Researcher: The target is a bacterial SCP2 domain-containing protein, possibly a single domain of it, with this sequence: MKFTFLLFILYLKLKKASKKNPEFQEYIKKEKTKVLIKTADGKRGRMFIFDNGKFSSVPGGDQKEFDVALVWKDADTAFKVMASEDLNESMEASYDGRVVFEGDTLQALWFTGATTFITGKK

The binder is an antibody Fv, with each chain numbered sequentially, and it starts as: VH: QVQLVQSGAEVKKPGASVKVSCKASGYTFNYYQIHWVRQAPGQGLEWMGTIFPLFDKPNYAQKFQGRVSMTRDTSTSTVYMELSSLRYEDTAVYYCAREYYDLSKKRFRLNYAALDYWGQGTLVTVSS VL: QSVLTQPASVSGSPGQSITISCTGTSSFDEDKFRVSWYQQHPGKAPKLMIYEVNKRPSGVSSRFSGSKSGNTASLTISGLQAEDEADYYCFSYGSGGKYVFGGGTKLTVL

Predicted starting complex, target first:
Amino acid sequence: MKFTFLLFILYLKLKKASKKNPEFQEYIKKEKTKVLIKTADGKRGRMFIFDNGKFSSVPGGDQKEFDVALVWKDADTAFKVMASEDLNESMEASYDGRVVFEGDTLQALWFTGATTFITGKK
Amino acid sequence: QVQLVQSGAEVKKPGASVKVSCKASGYTFNYYQIHWVRQAPGQGLEWMGTIFPLFDKPNYAQKFQGRVSMTRDTSTSTVYMELSSLRYEDTAVYYCAREYYDLSKKRFRLNYAALDYWGQGTLVTVSS
Amino acid sequence: QSVLTQPASVSGSPGQSITISCTGTSSFDEDKFRVSWYQQHPGKAPKLMIYEVNKRPSGVSSRFSGSKSGNTASLTISGLQAEDEADYYCFSYGSGGKYVFGGGTKLTVL
Repeated sequence: MKFTFLLFILYLKLKKASKKNPEFQEYIKKEKTKVLIKTADGKRGRMFIFDNGKFSSVPGGDQKEFDVALVWKDADTAFKVMASEDLNESMEASYDGRVVFEGDTLQALWFTGATTFITGKK
Repeated sequence: QVQLVQSGAEVKKPGASVKVSCKASGYTFNYYQIHWVRQAPGQGLEWMGTIFPLFDKPNYAQKFQGRVSMTRDTSTSTVYMELSSLRYEDTAVYYCAREYYDLSKKRFRLNYAALDYWGQGTLVTVSS
Repeated sequence: QSVLTQPASVSGSPGQSITISCTGTSSFDEDKFRVSWYQQHPGKAPKLMIYEVNKRPSGVSSRFSGSKSGNTASLTISGLQAEDEADYYCFSYGSGGKYVFGGGTKLTVL
């Protein structure tokens, strides 16, 4: 419940930035990638789709056509780390395996960079 | 051919600031953390902080919090370390170093603490 | 909180093996404790010898090896040679985006 809602809020914030933030528009302008954030059991997740400046999103964790997936151990873990909005906590989760990547890890880093436009400047 | 090239030696007075540059080449600059490490004469290595260029995210050792600033310029693949309110004990060689990690693995790992390429060092002398 | 403790000096004769220890404080999680090791000759930048406890970068002699037990990591140099005389540092990630060096160990080859 909390994780699914957090992903929806993330989608809304990225959609707003894609329409109203010129720096974000430039960041996504030439990128073509499908980023799936999901739980390991596949029951919860959301796809974030970037297509040369166009942004869209599809709910659901059981999706196959992604360039990279961020696979969280479980929803509670994902919510705690992502809701912290602390990059160091996210890096520690990757280091210890609470999140693992499937696919193109560079696109996962690129997507993490995209989210910094909406988490506030540190 | 990964390479880190630092700016030249500096002589500063107490109370001044110094800004050391580190230009990276031979790899994708944004995706690797750069560390700043100093060494006072006859002393050990001291970690000062990091900057992750992709995120523009610095982390500083507590000792330097409030006196140090680490920044980057992605267009020139250069990182900067600025140390203010210089004291005599800030006399040291200042190094930049790149942190290695393997982006090809399924389990993404940062914080390997593996500094695989180092700059040549920049001597900063604080003298009246 | 995060501290790495090394002996100040160690010594050995040519051809012997020596071990340098690096012990982390209890703030380190034993299962996640990882170190890298650096060799530094006078006037030179440090050189990465070992990372992730026991991995050697390309070009580093197999005489250098690493291990750990709990929160203590060890660098072992076998077949000691004169050029091994240098300072050696361990280095680790702590937490919160922060890292720490050990105090360093001077290796003397007698």

What does the site look like?

Modeller: It is mostly helical. One stretch of the target runs from Leu87 to Asp96 and mixes nonpolar side chains with polar and acidic ones. A short strand carries Val100, Phe101 and Glu102, and another helical stretch presents Thr105, Leu106 and Leu109. All the structures and outcomes here are computed, and none has been measured in an experiment.

Researcher: What does light G97E do to the starting design?

Modeller: The modelled interaction gets weaker. Gly97, in CDR-L3, only grazes the target's Asn88. Glutamate packs against that residue but brings a negative charge near the target's Glu92. Hydrogen bonds also disappear between heavy Asn59 and target Asn88, and between the light Gly96 backbone and target Glu92. Charge repulsion may be unsettling this polar patch.

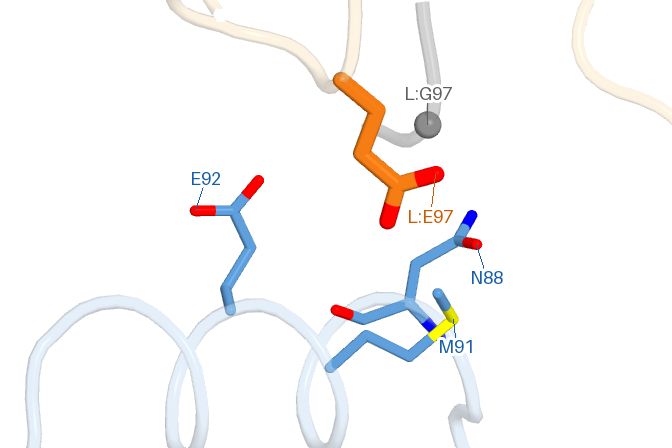
Light G97E beside target Asn88, Met91 and Glu92, with the old side chain in gray, the new one in orange and target residues in blue. In every panel, a dashed line is a polar contact in that particular model; some don't hold up in repeat predictions, and the text doesn't count them.

Researcher: And light G97N at the same position?

Modeller: Predicted binding is essentially unchanged, so the starting design remains the current lead. The uncharged asparagine rests against the target's Met91. Elsewhere, heavy Arg107 gains a salt bridge to target Glu102, while heavy Arg109 leaves target Tyr95. There seems to be room for a side chain here, which points to charge as glutamate's problem.

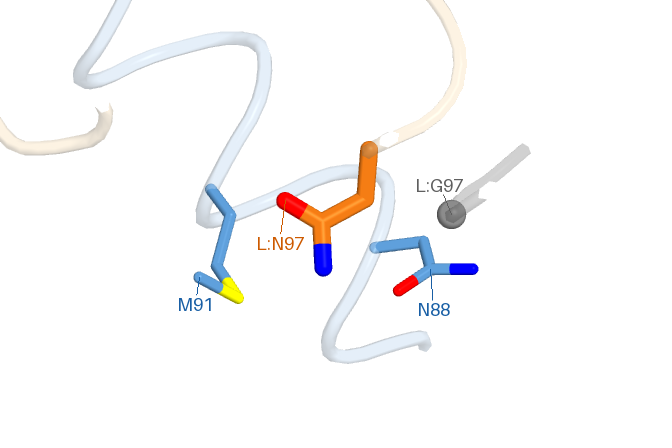
Light G97N with target Asn88 and Met91.

Researcher: What about light Y93F/G97S?

Modeller: That variant is predicted to bind far more weakly. Tyr93, also in CDR-L3, packs against the target's Glu92 and hydrogen-bonds to it. Phenylalanine lacks the hydroxyl and holds no steady contact, while Ser97 only brushes target Asn88 and Glu92. The hydrogen bonds from heavy Asn59 and light Gly96 go too. The missing hydroxyl is a plausible cause, though the two edits cannot be separated.

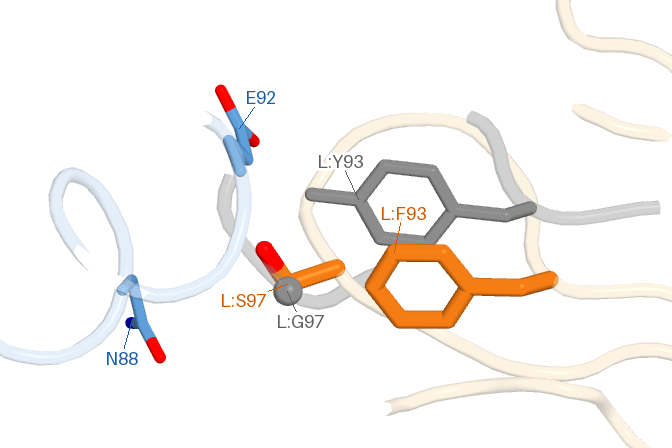
Light Y93F/G97S with target Asn88 and Glu92.

Researcher: How does light K32I fare?

Modeller: It is predicted to strengthen binding and becomes the current lead. Lys32, in CDR-L1, forms a salt bridge with the target's Asp96 and a backbone hydrogen bond to Tyr95. Isoleucine gives up the salt bridge, keeps the backbone bond and packs against both residues. Heavy Arg107 also pairs with target Glu102. Salt bridges must compete with water, so nonpolar cover for the tyrosine ring may be worth more here.

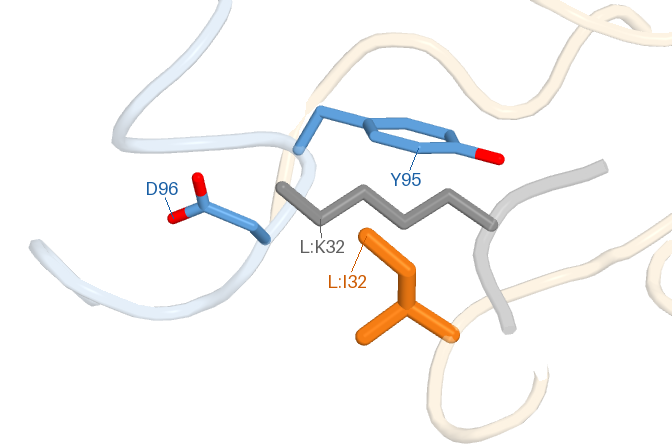
Light K32I with target Tyr95 and Asp96.

Researcher: With that in place, what happens with heavy N111F/Y112T?

Modeller: The modelled interaction stays about level, and neither edit is kept. In CDR-H3, Asn111 packs on the target's Tyr95, and the larger phenylalanine also reaches Met91 and Ser94. Position 112 goes from no steady contact to a glancing one with Tyr95. However, heavy Leu110 loses its packing on target Ser94, so gains and losses may cancel.

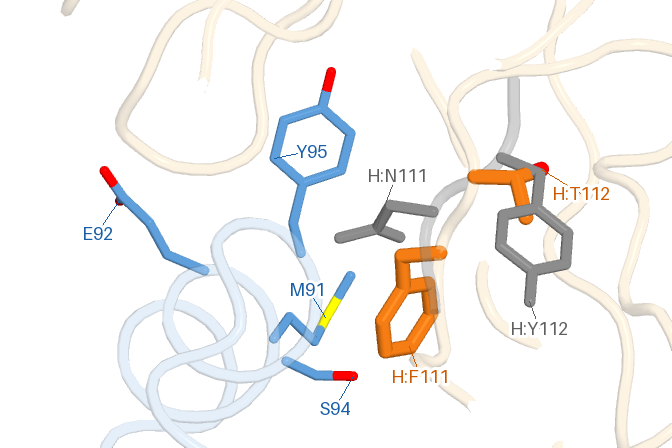
Heavy N111F/Y112T with target Met91, Glu92, Ser94 and Tyr95.

Researcher: And heavy N59T/light Y93F?

Modeller: That variant is less likely to bind, by the model. Threonine at 59, in CDR-H2, hardly reaches the target's Asn88, where asparagine makes a hydrogen bond. Light Phe93 still packs on target Glu92 and Tyr95 but cannot hydrogen-bond to the glutamate. Both variants containing Y93F fall back, which suggests that packing alone is insufficient there, although each has a second edit.

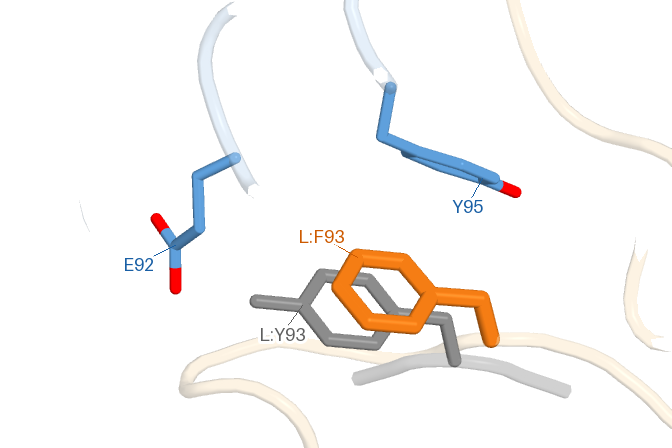
Light Y93F with target Glu92 and Tyr95.

Researcher: What does heavy K57L do?

Modeller: It is predicted to weaken binding, so the current lead keeps its lysine. Lys57, in CDR-H2, lies against the target's Leu87. Leucine keeps that contact and adds Asn88. Pairing two leucines looks chemically reasonable, and the contacts do not explain the decline.

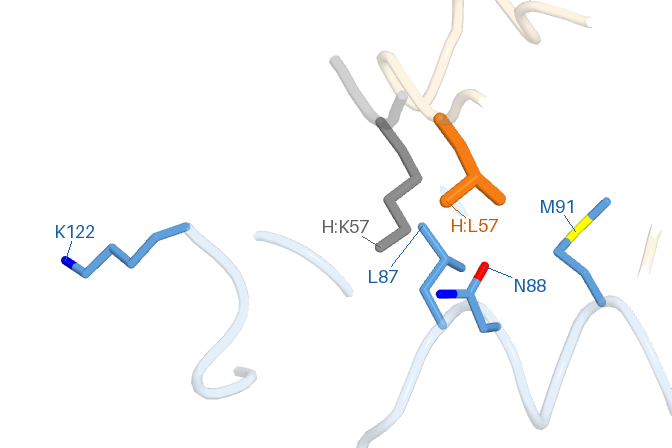
Heavy K57L with target Leu87, Asn88, Met91 and Lys122.

Researcher: What about light S95D?

Modeller: The modelled interaction gets weaker, and the edit is dropped. Serine and aspartate at this CDR-L3 position both just skim the target's Glu92. With no visible change in contacts, my inference is that extra negative charge near that glutamate is unfavorable, as with light G97E.

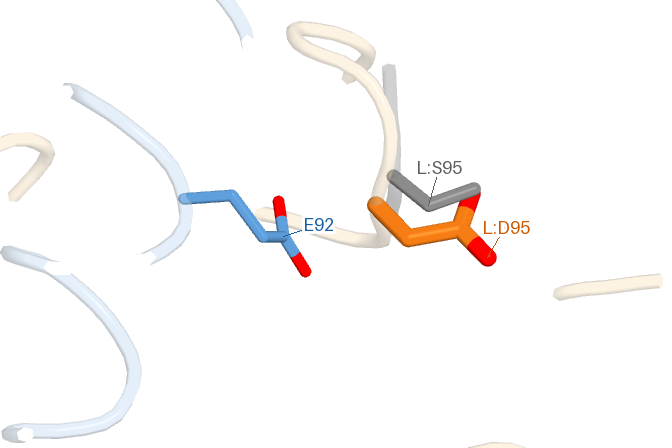
Light S95D with target Glu92.

Researcher: How does heavy R109Y compare?

Modeller: Predicted binding hardly moves, so the arginine stays. Arg109, in CDR-H3, packs on the target's Ser94 and hydrogen-bonds to the backbone of Asp96. Tyrosine trades that bond for packing on Tyr95. Nearby, heavy Arg107 leaves target Val100, and heavy Phe108 loses its backbone hydrogen bond with target Phe101. The new packing may just offset a looser hold on the strand.

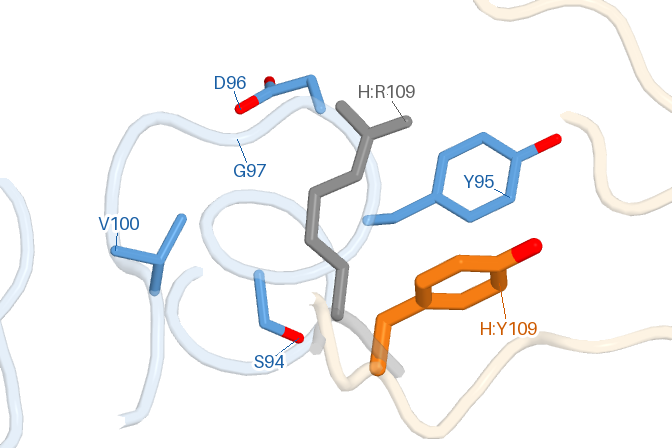
Heavy R109Y with target Ser94, Tyr95, Asp96, Gly97 and Val100.

Researcher: And heavy F108Q/N111F?

Modeller: This variant is predicted to bind more tightly and takes over as the current lead. Phe108 packs on the target's Phe101 and Thr105. Glutamine keeps the backbone bond to Phe101 and swaps the packing for a hydrogen bond to Thr105, whose hydroxyl suits a polar partner. Position 111 moves from target Tyr95 to Met91 and Ser94, where a ring can lie against the methionine.

Around them, heavy Tyr101 gains packing on target Thr105 and Leu106, and heavy Leu110 shifts from Ser94 to Thr105, while heavy Phe52 leaves Met91. CDR-H3 appears to settle better against the helix, but neither edit can take the credit alone.

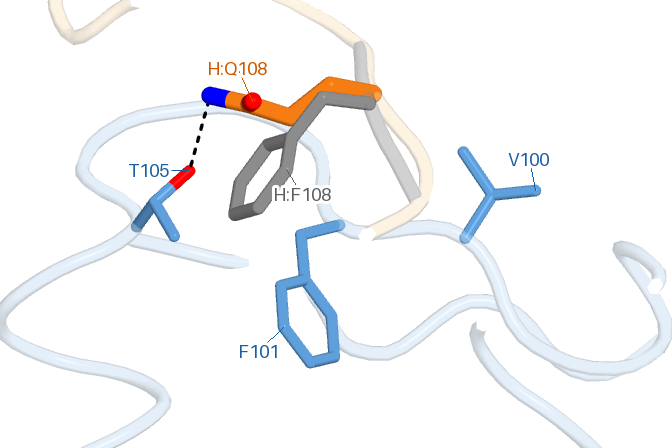
Heavy F108Q with target Val100, Phe101 and Thr105.

Researcher: What comes of light Y93K/G96S?

Modeller: By the model, it is about as likely to bind as the current lead, which stands. Lysine replaces the tyrosine's hydrogen bond to target Glu92 with a salt bridge, and it still packs on Tyr95, though no longer on Met91. Ser96 preserves the backbone bond to Glu92, and light Gly97 adds another. This suggests that position 93 can do without a ring if it offers the glutamate a polar partner.

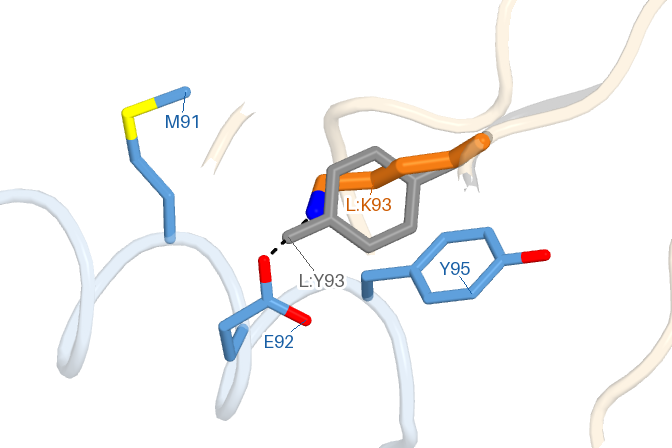
Light Y93K with target Met91, Glu92 and Tyr95.

Researcher: What about heavy K57L/D116A?

Modeller: The modelled interaction gets stronger, and both edits join the current lead. Leu57 packs on the target's Leu87 just as lysine does, and position 116, at the base of CDR-H3, has no steady target contact before or after. Elsewhere, heavy Tyr32 gains packing on target Leu106, heavy Phe52 on Met91 and heavy Phe55 on Thr116. Heavy Tyr101 leaves target Thr105, and heavy Lys106 loses a backbone bond with Gly103.

Removing the aspartate may let the loops sit differently. Still, although K57L alone weakens predicted binding, that comparison uses an earlier lead, so it does not isolate D116A.

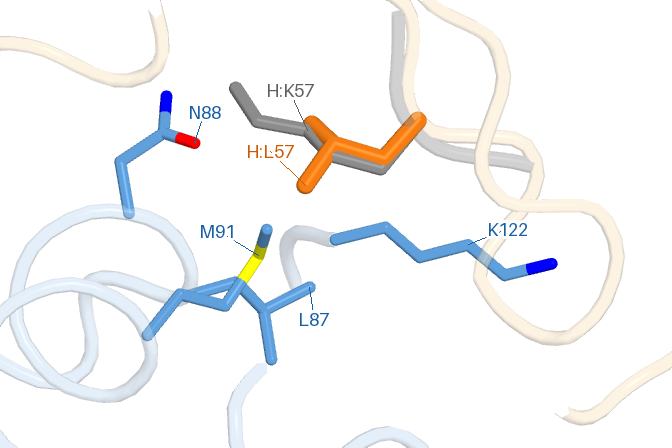
Heavy K57L with target Leu87, Asn88, Met91 and Lys122.

Researcher: How does heavy Y32F/F55M do?

Modeller: The pair is predicted to weaken binding and is not kept. Tyr32, in CDR-H1, rests on the target's Leu106, but phenylalanine makes no lasting contact. Methionine at 55, in CDR-H2, holds target Leu87 and Thr112 but loses Thr116, and heavy Phe52 comes off Leu109. Heavy Leu54 gains packing on target Gly113, and heavy Lys106 regains its backbone bond. Those gains apparently fail to make up for the lost aromatic packing, and either edit could be responsible.

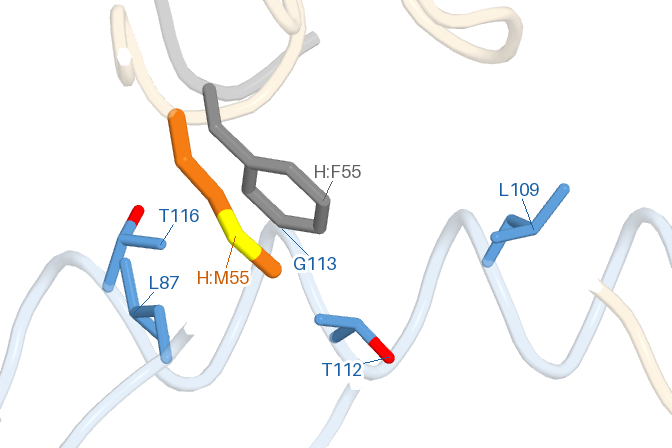
Heavy F55M with target Leu87, Leu109, Thr112, Gly113 and Thr116.

Researcher: And heavy L57T/R107Q?

Modeller: There is no real change in predicted binding, so the current lead holds. Threonine still packs on the target's Leu87. Gln107, in CDR-H3, keeps the arginine's packing on target Val100 and Glu102, with a hydrogen bond replacing the salt bridge. Heavy Leu103 gains packing on target Thr105, and light Ile32 and Arg34 gain backbone bonds to Tyr95, while heavy Arg109 leaves Gly97. In this combination, the charge at 107 looks dispensable.

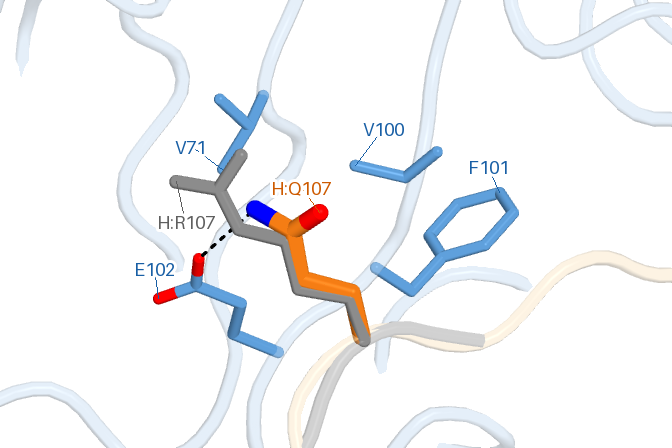
Heavy R107Q with target Val71, Val100, Phe101 and Glu102.

Researcher: What does heavy R109S do?

Modeller: The modelled interaction is much the same, and the edit is not carried forward. Arg109 here hydrogen-bonds to the backbone of the target's Tyr95 and packs on Gly97, whereas serine bonds to the backbone of Ser94. Heavy Tyr32 leaves target Leu106, but heavy Leu54, heavy Lys106 and light Ile32 pick up contacts. With tyrosine also tolerated, position 109 seems to demand no particular size or charge.

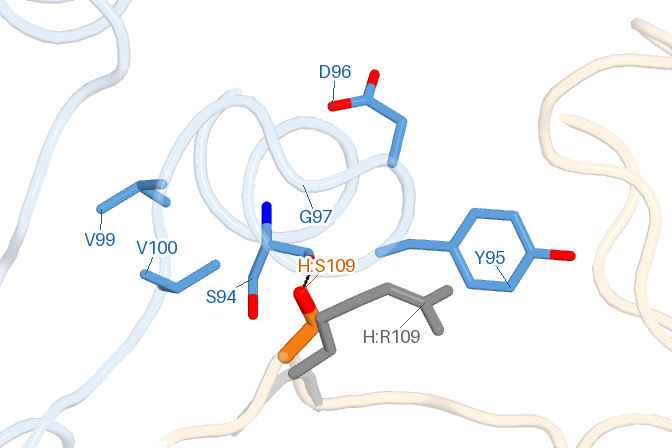
Heavy R109S with target Ser94, Tyr95, Asp96, Gly97, Val99 and Val100.

Researcher: Which design comes out best overall?

Modeller: The one with light K32I and heavy K57L/F108Q/N111F/D116A. It is predicted to bind far more tightly than the starting design, and its interface is modelled with confidence. Its sequence is: VH: QVQLVQSGAEVKKPGASVKVSCKASGYTFNYYQIHWVRQAPGQGLEWMGTIFPLFDLPNYAQKFQGRVSMTRDTSTSTVYMELSSLRYEDTAVYYCAREYYDLSKKRQRLFYAALAYWGQGTLVTVSS VL: QSVLTQPASVSGSPGQSITISCTGTSSFDEDIFRVSWYQQHPGKAPKLMIYEVNKRPSGVSSRFSGSKSGNTASLTISGLQAEDEADYYCFSYGSGGKYVFGGGTKLTVL

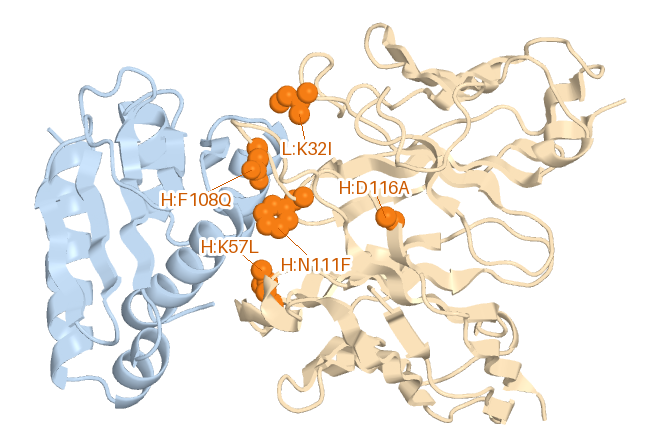
The whole final complex, with the target in pale blue, the binder in pale orange and the side chains that differ from the start as orange spheres.

Researcher: So what does this target want from a binder?

Modeller: The predictions favor nonpolar cover for its helices. Heavy Tyr31, Tyr32, Phe52, Leu54, Leu103 and Leu110 gather around the target's Leu106 and Leu109, while heavy Phe55 spans Leu87, Thr112 and Thr116. A branched nonpolar residue at light 32 suits target Tyr95, and that is the only gain traced to a single edit. Heavy Gln108 at target Thr105 and Phe111 at Met91 are favored as a pair, as are heavy Leu57 and Ala116.

The predictions also favor keeping the polar anchors: a hydrogen-bond donor or positive charge at light 93 and the light 96 backbone for target Glu92, heavy Asn59 for Asn88, and the heavy 108 backbone for Phe101. Heavy 107 and 109 appear more forgiving. What they suggest avoiding is acidic side chains at light 95 or 97, phenylalanine at light 93, and edits that thin the aromatic packing at heavy 32 and 55.